# Tuning a nanobody against a helix-turn-helix protein

The target is a helix-turn-helix protein from Pseudacidovorax, or possibly one domain of it: MAQGKRISTDIGDDALHTIQTLGAAAKAARLAAGEGQAAAAARLGVHVQTIGRIESGEPGVSVGHMVGLLALYGIGVQPQPPQDR

The starting binder is a nanobody of 124 residues: QVQLVETGGGLVQPGGSLRLSCTASGFTFSDYTMNWVRQAPGKGLEWLSGIDGSGLLTSYADSVKGRFTISRDNAKNTLYLQMNSLQPDDTAVYFCARDDTPGPFGRGRNLAYWGQGTQVTVSS

A model of the two together, with the target as the first chain:
């Protein structure tokens, strides 16, 4: 159950997979940098629990916090080129 | 056997643009982070950019951020590098490379397979 604001969990499998992929990439990048969750939280200006929620891919996390965490480790989110049908 | 073939290099004036392509075969392209690296004359290898298997996540070296854009088309097994605002310092042989590091893209940490390279020359 989402805390604070209600977040729908029926956003579709593709959207959920995307959120989880972003979180997993952020976690892997943090670990590769040798940085703990508390340090990442301090750099991003959030509570440490927010890092855990981002990294697990909870659909209710802030997009700004997700993108911000990735950016701490030099990872951008890029629109993909249109795929020919 | 893994094969990577770069094309699209050439001679261009300062300020110009080029698009490099890298066609992959011999492996499941969409499973791997791909990278662009370059080697300028008389210099070592410089990592430029990486893109994850899905194409969603990218990273760039500071020297090219804002000028170069990495992309991929998994249906065509092709990696791209769009290079804008080219300068003489960008003159190099450009290689695509498969990153075998587990997890998100490595920045050249485990580049097991390379192409033959394509020459880019920026000169007036």
């Amino acid at each position: 159950m989402a805390q604070g604001k209600r977040i729908s969990t029926d956003i579709g499998d593709d959207a959920l997979h995307t959120i989880q992929t972003l979180g997993a990439a952020a976690k892997a990048a943090r670990l590769a940098a040798g940085e703990g969750q508390a340090a990442a939280a301090a750099r991003l200006g959030v509570h440490v629990q927010t890092i855990g929620r981002i990294e697990s891919g909870e659909p209710g996390v802030s997009v700004g916090h997700m993108v911000g965490l990735l950016a701490l480790y030099g990872i951008g989110v890029q629109p993909q080129p249109p795929q020919d049908r | 056997q893994v094969q990577l073939v770069e094309t699209g290099g050439g001679l261009v004036q300062p300020g110009g643009s080029l698009r490099l392509s890298c066609t992959a075969s011999g492996f499941t392209f969409s499973d791997y982070t791909m990278n662009w690296v370059r080697q300028a004359p008389g210099k070592g290898l410089e990592w430029l950019s990486g893109i994850d298997g899905s194409g969603l996540l990218t990273s760039y070296a500071d020297s090219v951020k804002g000028r170069f854009t990495i992309s991929r088309d998994n249906a065509k097994n092709t990696l791209y590098l769009q290079m804008n605002s080219l300068q003489p310092d960008d003159t190099a042989v450009y290689f695509c490379a498969r990153d075998d590091t587990p997890g998100p893209f490595g920045r050249g940490r485990n580049l097991a397979y390379w192409g033959q390279g394509t020459q880019v020359t920026v000169s007036s």

The site combines a largely nonpolar helical surface, including target L22 and A25, with a loop that includes target G74 to Q80. The nanobody's CDR2 forms backbone hydrogen bonds with this loop, while CDR3 reaches target A25, Y73 and I75. Numbering is sequential along each chain and follows no antibody scheme.

All structures and binding effects here are computed estimates, which only experiments could confirm. Each mutant is made from the incumbent, the best nanobody so far.

## Mutant 1

The replacements are G55D, L57A and R109L. L57 rests against target L22 and I75, whereas G55 only grazes target Q78 and Q80, and R109 target A32.

Predicted affinity decreases, and the starting design stays. No reliable binding arrangement emerges. Alanine may leave a nonpolar gap where L57 sat, but the other replacements could also contribute.

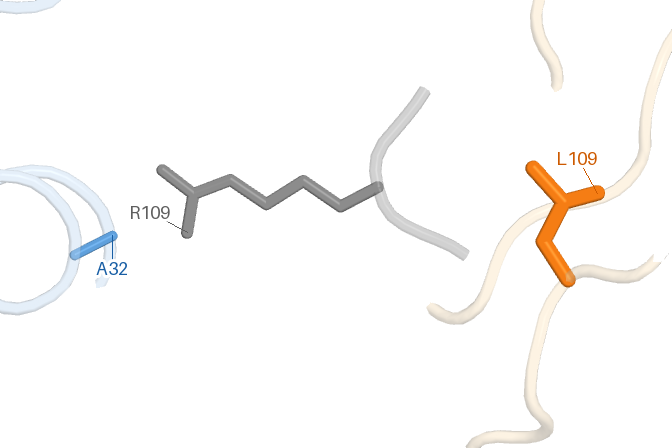
R109L beside target A32, overlaid on the incumbent's pose, with the old side chain gray, the new one orange and the target blue. In every panel, a dashed line is a polar contact in that particular model; a bond that most other predictions lack is treated as absent in the text.

## Mutant 2

S54D is paired with P104S. In CDR2, the S54 backbone hydrogen-bonds to target Q80, and in CDR3, P104 lies against target A25.

Predicted affinity again decreases, so neither is kept. The mutant's placement is uncertain, leaving the effect of the added negative charge unresolved from that of losing proline.

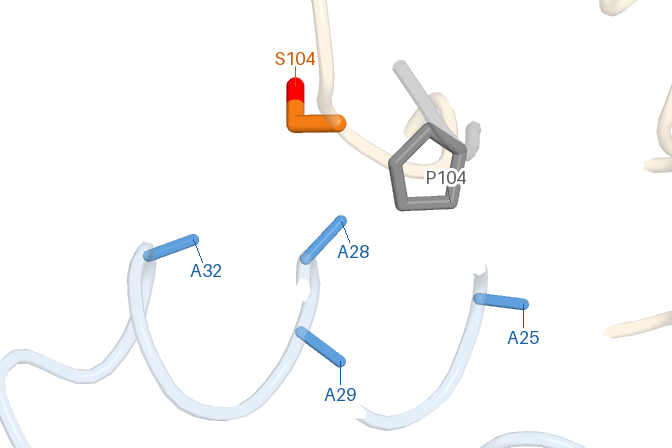
P104S overlaid on the incumbent's pose, near target A25, A28, A29 and A32.

## Mutant 3

T58L alters a CDR2 residue that shares a backbone hydrogen bond with target G76 and leans on target Q78.

Predicted affinity increases, making this mutant the incumbent. L58 preserves both contacts and also packs against target G76. The longer, nonpolar side chain probably covers more of the loop without disturbing the backbone pairing.

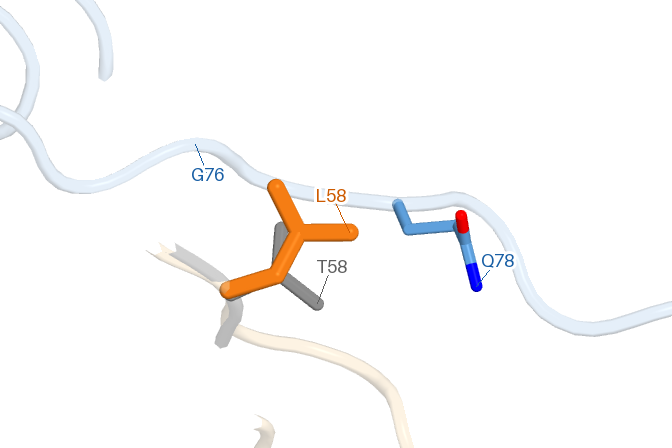
T58L with target G76 and Q78.

## Mutant 4

Next come S54K and D99E. S54 bonds to target Q80 through its backbone, while D99 in CDR3 has no lasting target contact.

Together they increase predicted affinity, and both are carried forward. K54 only brushes target Q80, and E99 gains no steady partner. Binder R107 shifts its hydrogen bond from the backbone of target Y73 to that of G74 and leaves target I75, while binder P104 leaves target A25. These changes do not readily explain the gain.

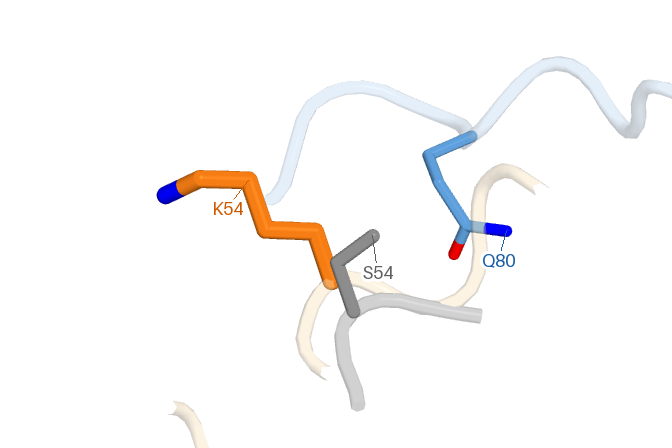
S54K with target Q80.

## Mutant 5

This mutant combines D52Y, F105I and R109G. F105 in CDR3 sits against target I75, R109 skims target A28 and A32, and D52 in CDR2 makes no stable contact.

A large decrease in predicted affinity leaves the incumbent in place. The new contacts cannot be assigned with confidence. Branched isoleucine may substitute poorly for the broad phenyl ring, though added bulk at 52 or flexibility at 109 could also matter.

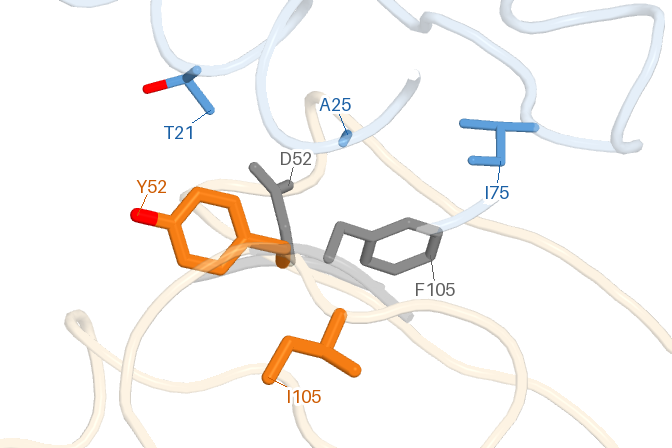
F105I and D52Y with target T21, A25 and I75.

## Mutant 6

L57F enlarges a side chain nestled among target L22, I75 and V77. L58T restores threonine where leucine covers target G76 and Q78.

Predicted affinity decreases sharply, and both leucines stay. The mutant has no well-defined bound position. Reversing T58L presumably surrenders its benefit, and phenylalanine may crowd the space that L57 fills.

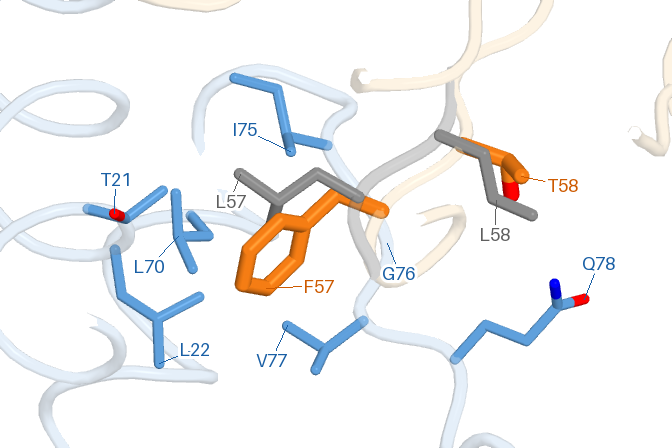
L57F and L58T overlaid on the incumbent's pose, with target T21, L22, L70 and I75 to Q78.

## Mutant 7

G55S, L56S and L58H all fall in CDR2. The G55 backbone now bonds to target Q78 and Q80. L56 touches target L22 and V77 and pairs with the backbone of Q78, while L58 pairs with target G76 and packs there and on Q78.

The set is discarded after a steep decrease in predicted affinity. No dependable complex is obtained. Exchanging two leucines for more polar residues plausibly weakens the packing around the backbone bonds.

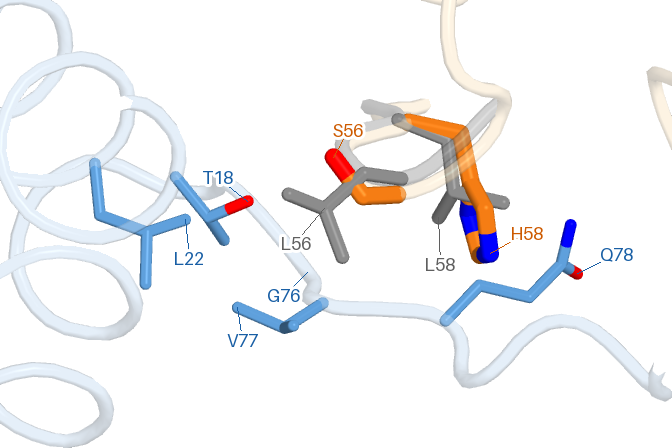
L56S and L58H overlaid on the incumbent's pose, with target T18, L22 and G76 to Q78.

## Mutant 8

L56D and L57V replace neighbours that both contact target L22 and V77, with L57 also reaching target I75.

Predicted affinity decreases greatly, and the incumbent stands. Although the binding geometry is unresolved, aspartate would be costly to strip of water beside nonpolar residues, and valine may be too short to match leucine's reach.

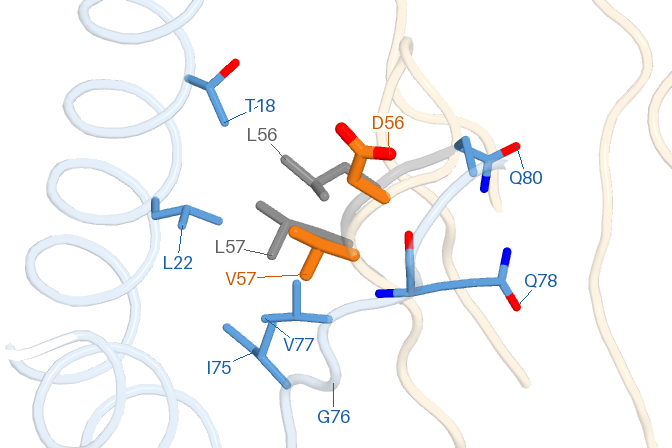
L57V and L56D overlaid on the incumbent's pose, with target T18, L22, I75 to Q78 and Q80.

## Mutant 9

G103D adds an acidic side chain at a CDR3 position with no persistent target contact.

This lone replacement greatly decreases predicted affinity and is not adopted here. The nanobody cannot be placed reliably. Glycine permits backbone angles that other residues disfavor, so the loop, with its present sequence, may accommodate aspartate poorly.

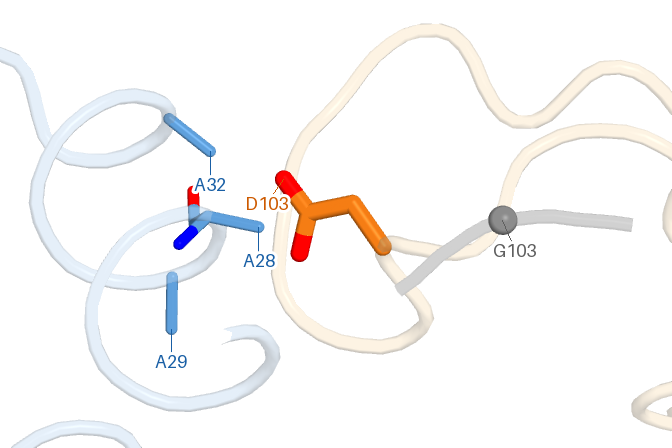
G103D overlaid on the incumbent's pose, near target A28, A29 and A32.

## Mutant 10

I51L accompanies L58P in CDR2. I51 makes only glancing contact with target Q78, whereas L58 covers target G76 and Q78 and bonds to the backbone of the former.

The result is a large decrease in predicted affinity, so neither survives. The bound arrangement is unclear, but proline lacks an amide hydrogen and restricts the backbone, making disrupted pairing with target G76 a likely cause.

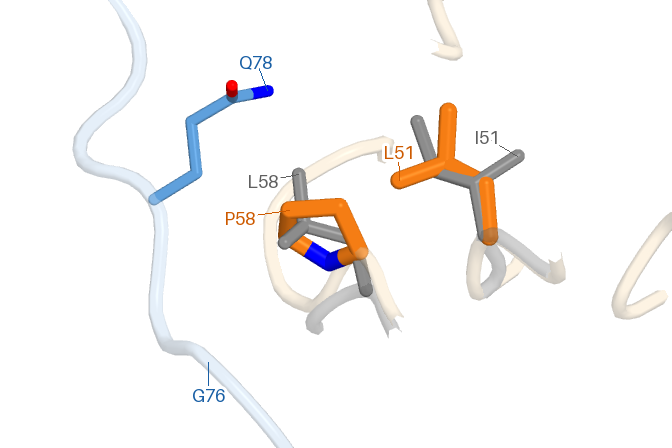
L58P and I51L overlaid on the incumbent's pose, with target G76 and Q78.

## Mutant 11

The replacements are D31S, D52S and L56I. Neither D31 in CDR1 nor D52 in CDR2 steadily touches the target. L56 meets target L22 and V77 and shares a backbone bond with target Q78.

Predicted affinity increases, and all three join the incumbent. I56 retains the backbone bond but packs against target Q80 instead, and the serines make no steady contact. Isoleucine may favor an extended backbone, or removing two negative charges may help indirectly; these effects are not separated.

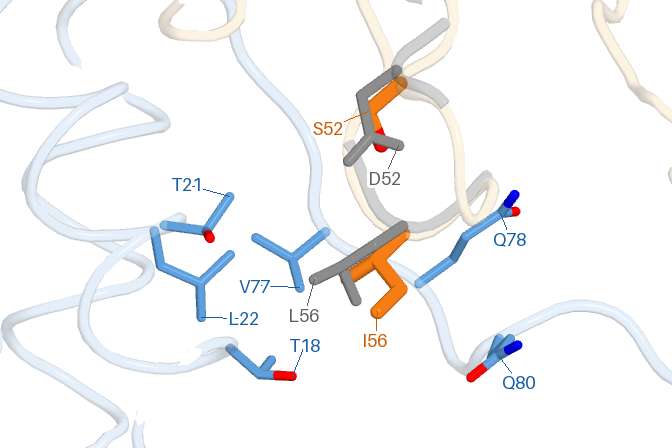
L56I and D52S with target T18, T21, L22, V77, Q78 and Q80.

## Mutant 12

I51T, G55R and F105L arrive together. I51 grazes target Q78, the G55 backbone bonds to that same residue, and F105 rests on target I75.

Predicted affinity decreases steeply, leaving the incumbent unchanged. With no trustworthy complex to inspect, plausible causes include arginine straining the CDR2 turn and leucine covering less surface than phenylalanine.

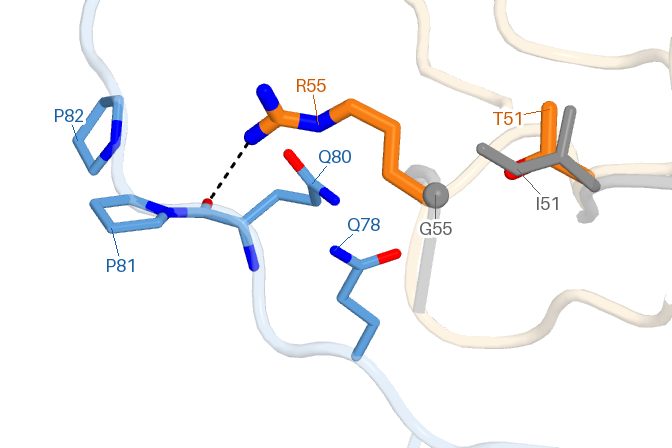
G55R and I51T with target Q78, Q80, P81 and P82.

## Mutant 13

Here G55R and F105L are combined with P104T. G55 bonds to target Q78, F105 contacts target I75, and P104 now lies against target A24 and A28.

Another large decrease in predicted affinity rules out the set, and the interface is again ill defined. Suspicion falls on G55R and F105L, shared with the previous mutant, although neither is tested alone.

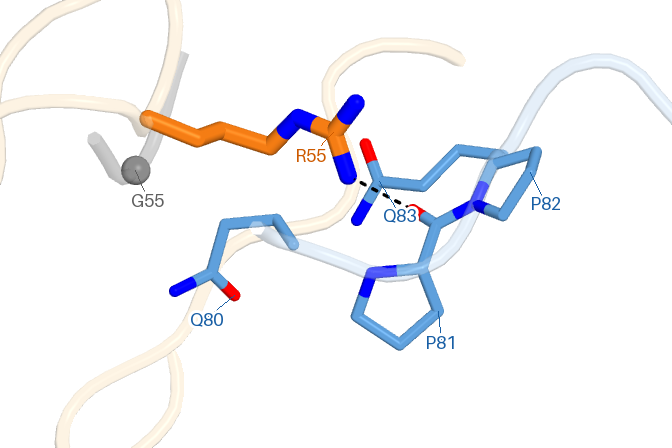
G55R with target Q80, P81, P82 and Q83.

## Mutant 14

G103D is now paired with N110G. Neither CDR3 position has a steady partner on the target.

The pair strongly decreases predicted affinity and is set aside. No clear binding mode appears. As in mutant 9, an altered loop shape is a possible cause, and a new glycine at 110 does not compensate.

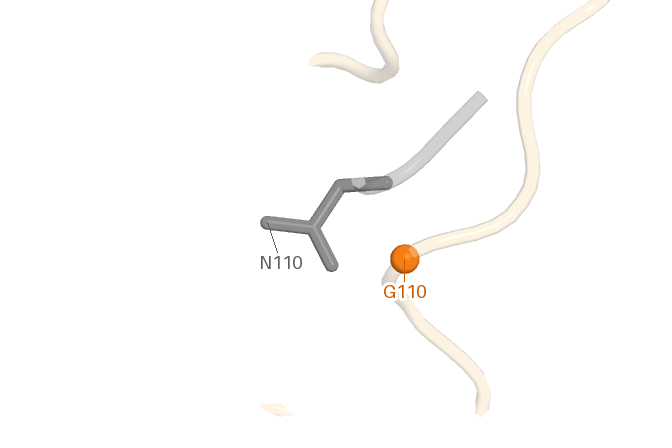
N110G overlaid on the incumbent's pose, with no target residue close enough to draw.

## Mutant 15

T101K, G103D, P104T and G106L rework CDR3. Of the original residues, only P104 consistently touches the target, at A24 and A28.

Predicted affinity increases, and this mutant becomes the incumbent. D103 hydrogen-bonds to and packs against target H17, L106 brushes target A28, and K101 and T104 make no lasting contact. Binder F105 gains packing on target A25, and binder R107 returns to target I75.

Aspartate is a good hydrogen-bond acceptor for histidine, yet G103D lowers predicted affinity alone and alongside N110G. Its new neighbours, perhaps through the loss of proline, probably reshape the loop so that it can reach target H17.

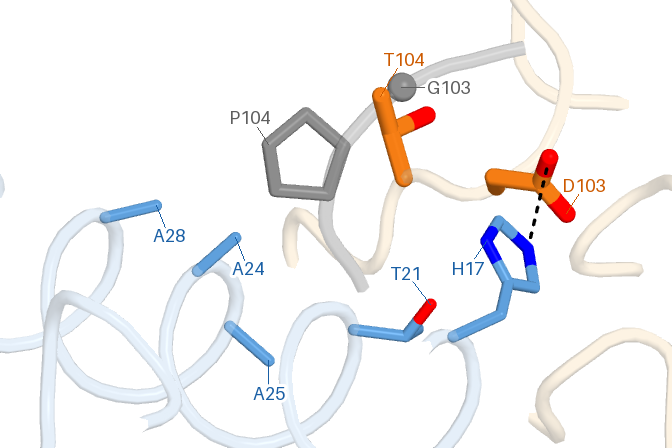
P104T and G103D with target H17, T21, A24, A25 and A28.

## Mutant 16

This mutant carries S59Y, F105M and R109I. S59 in CDR2 bonds to the backbone of target G74, F105 contacts target A25 and I75, and R109 skims target A28, A29 and A32.

Predicted affinity decreases sharply, so the incumbent is retained. The new interface is uncertain. Tyrosine may be too large to reproduce serine's hydrogen bond, and flexible methionine may pack less well than a ring.

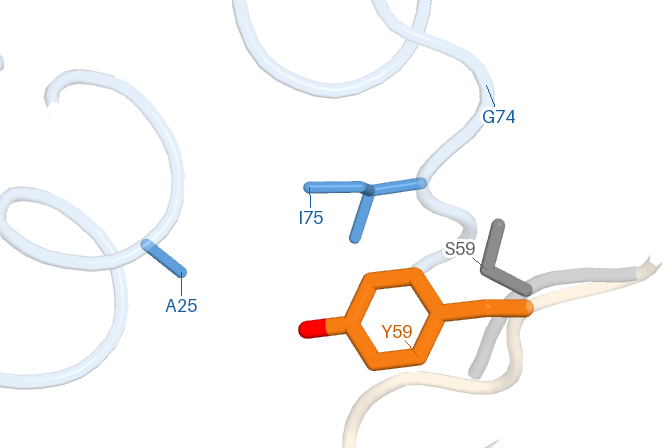
S59Y overlaid on the incumbent's pose, with target A25, G74 and I75.

## The resulting design

The best design is mutant 15: QVQLVETGGGLVQPGGSLRLSCTASGFTFSSYTMNWVRQAPGKGLEWLSGISGKGILLSYADSVKGRFTISRDNAKNTLYLQMNSLQPDDTAVYFCAREDKPDTFLRGRNLAYWGQGTQVTVSS

It carries D31S, D52S, S54K, L56I, T58L, D99E, T101K, G103D, P104T and G106L. Its predicted affinity is far higher than the starting design's, and its interface is modelled with moderate confidence.

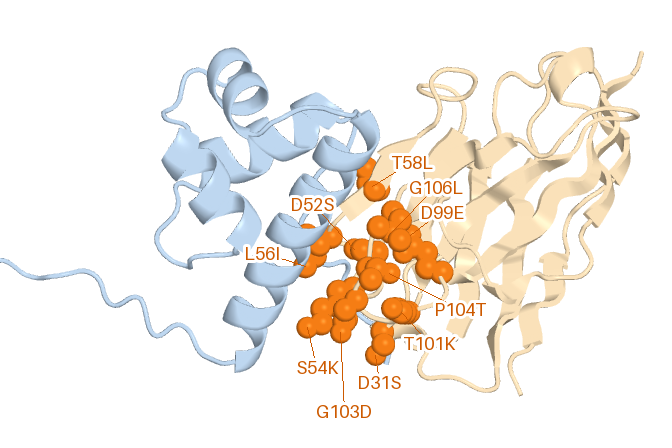
The final complex, with the target pale blue, the binder pale orange and side chains that differ from the start as orange spheres.

## What this target wants from a binder

The predictions favor a CDR2 that pairs with the target loop, through backbone bonds from binder G55 and I56 to target Q78 and from binder L58 to target G76. Small, polar S59 adds a bond to target G74. Aliphatic side chains surround these bonds: I56 joins K54 against target Q80, L57 meets target L22, L70 and I75, and L58 covers target G76 and Q78. Only leucine at 58 has its benefit isolated.

In CDR3, they favor aromatic F105 against target A25 and I75, the long R107 side chain beside target I75, and D103 facing target H17, provided the surrounding loop changes with it.

They argue against G103D alone. More tentatively, because these replacements come in groups, they disfavor losing glycine at 55, polar residues at 56, smaller or bulkier residues at 57, proline or histidine at 58, tyrosine at 59, and removing the ring at 105.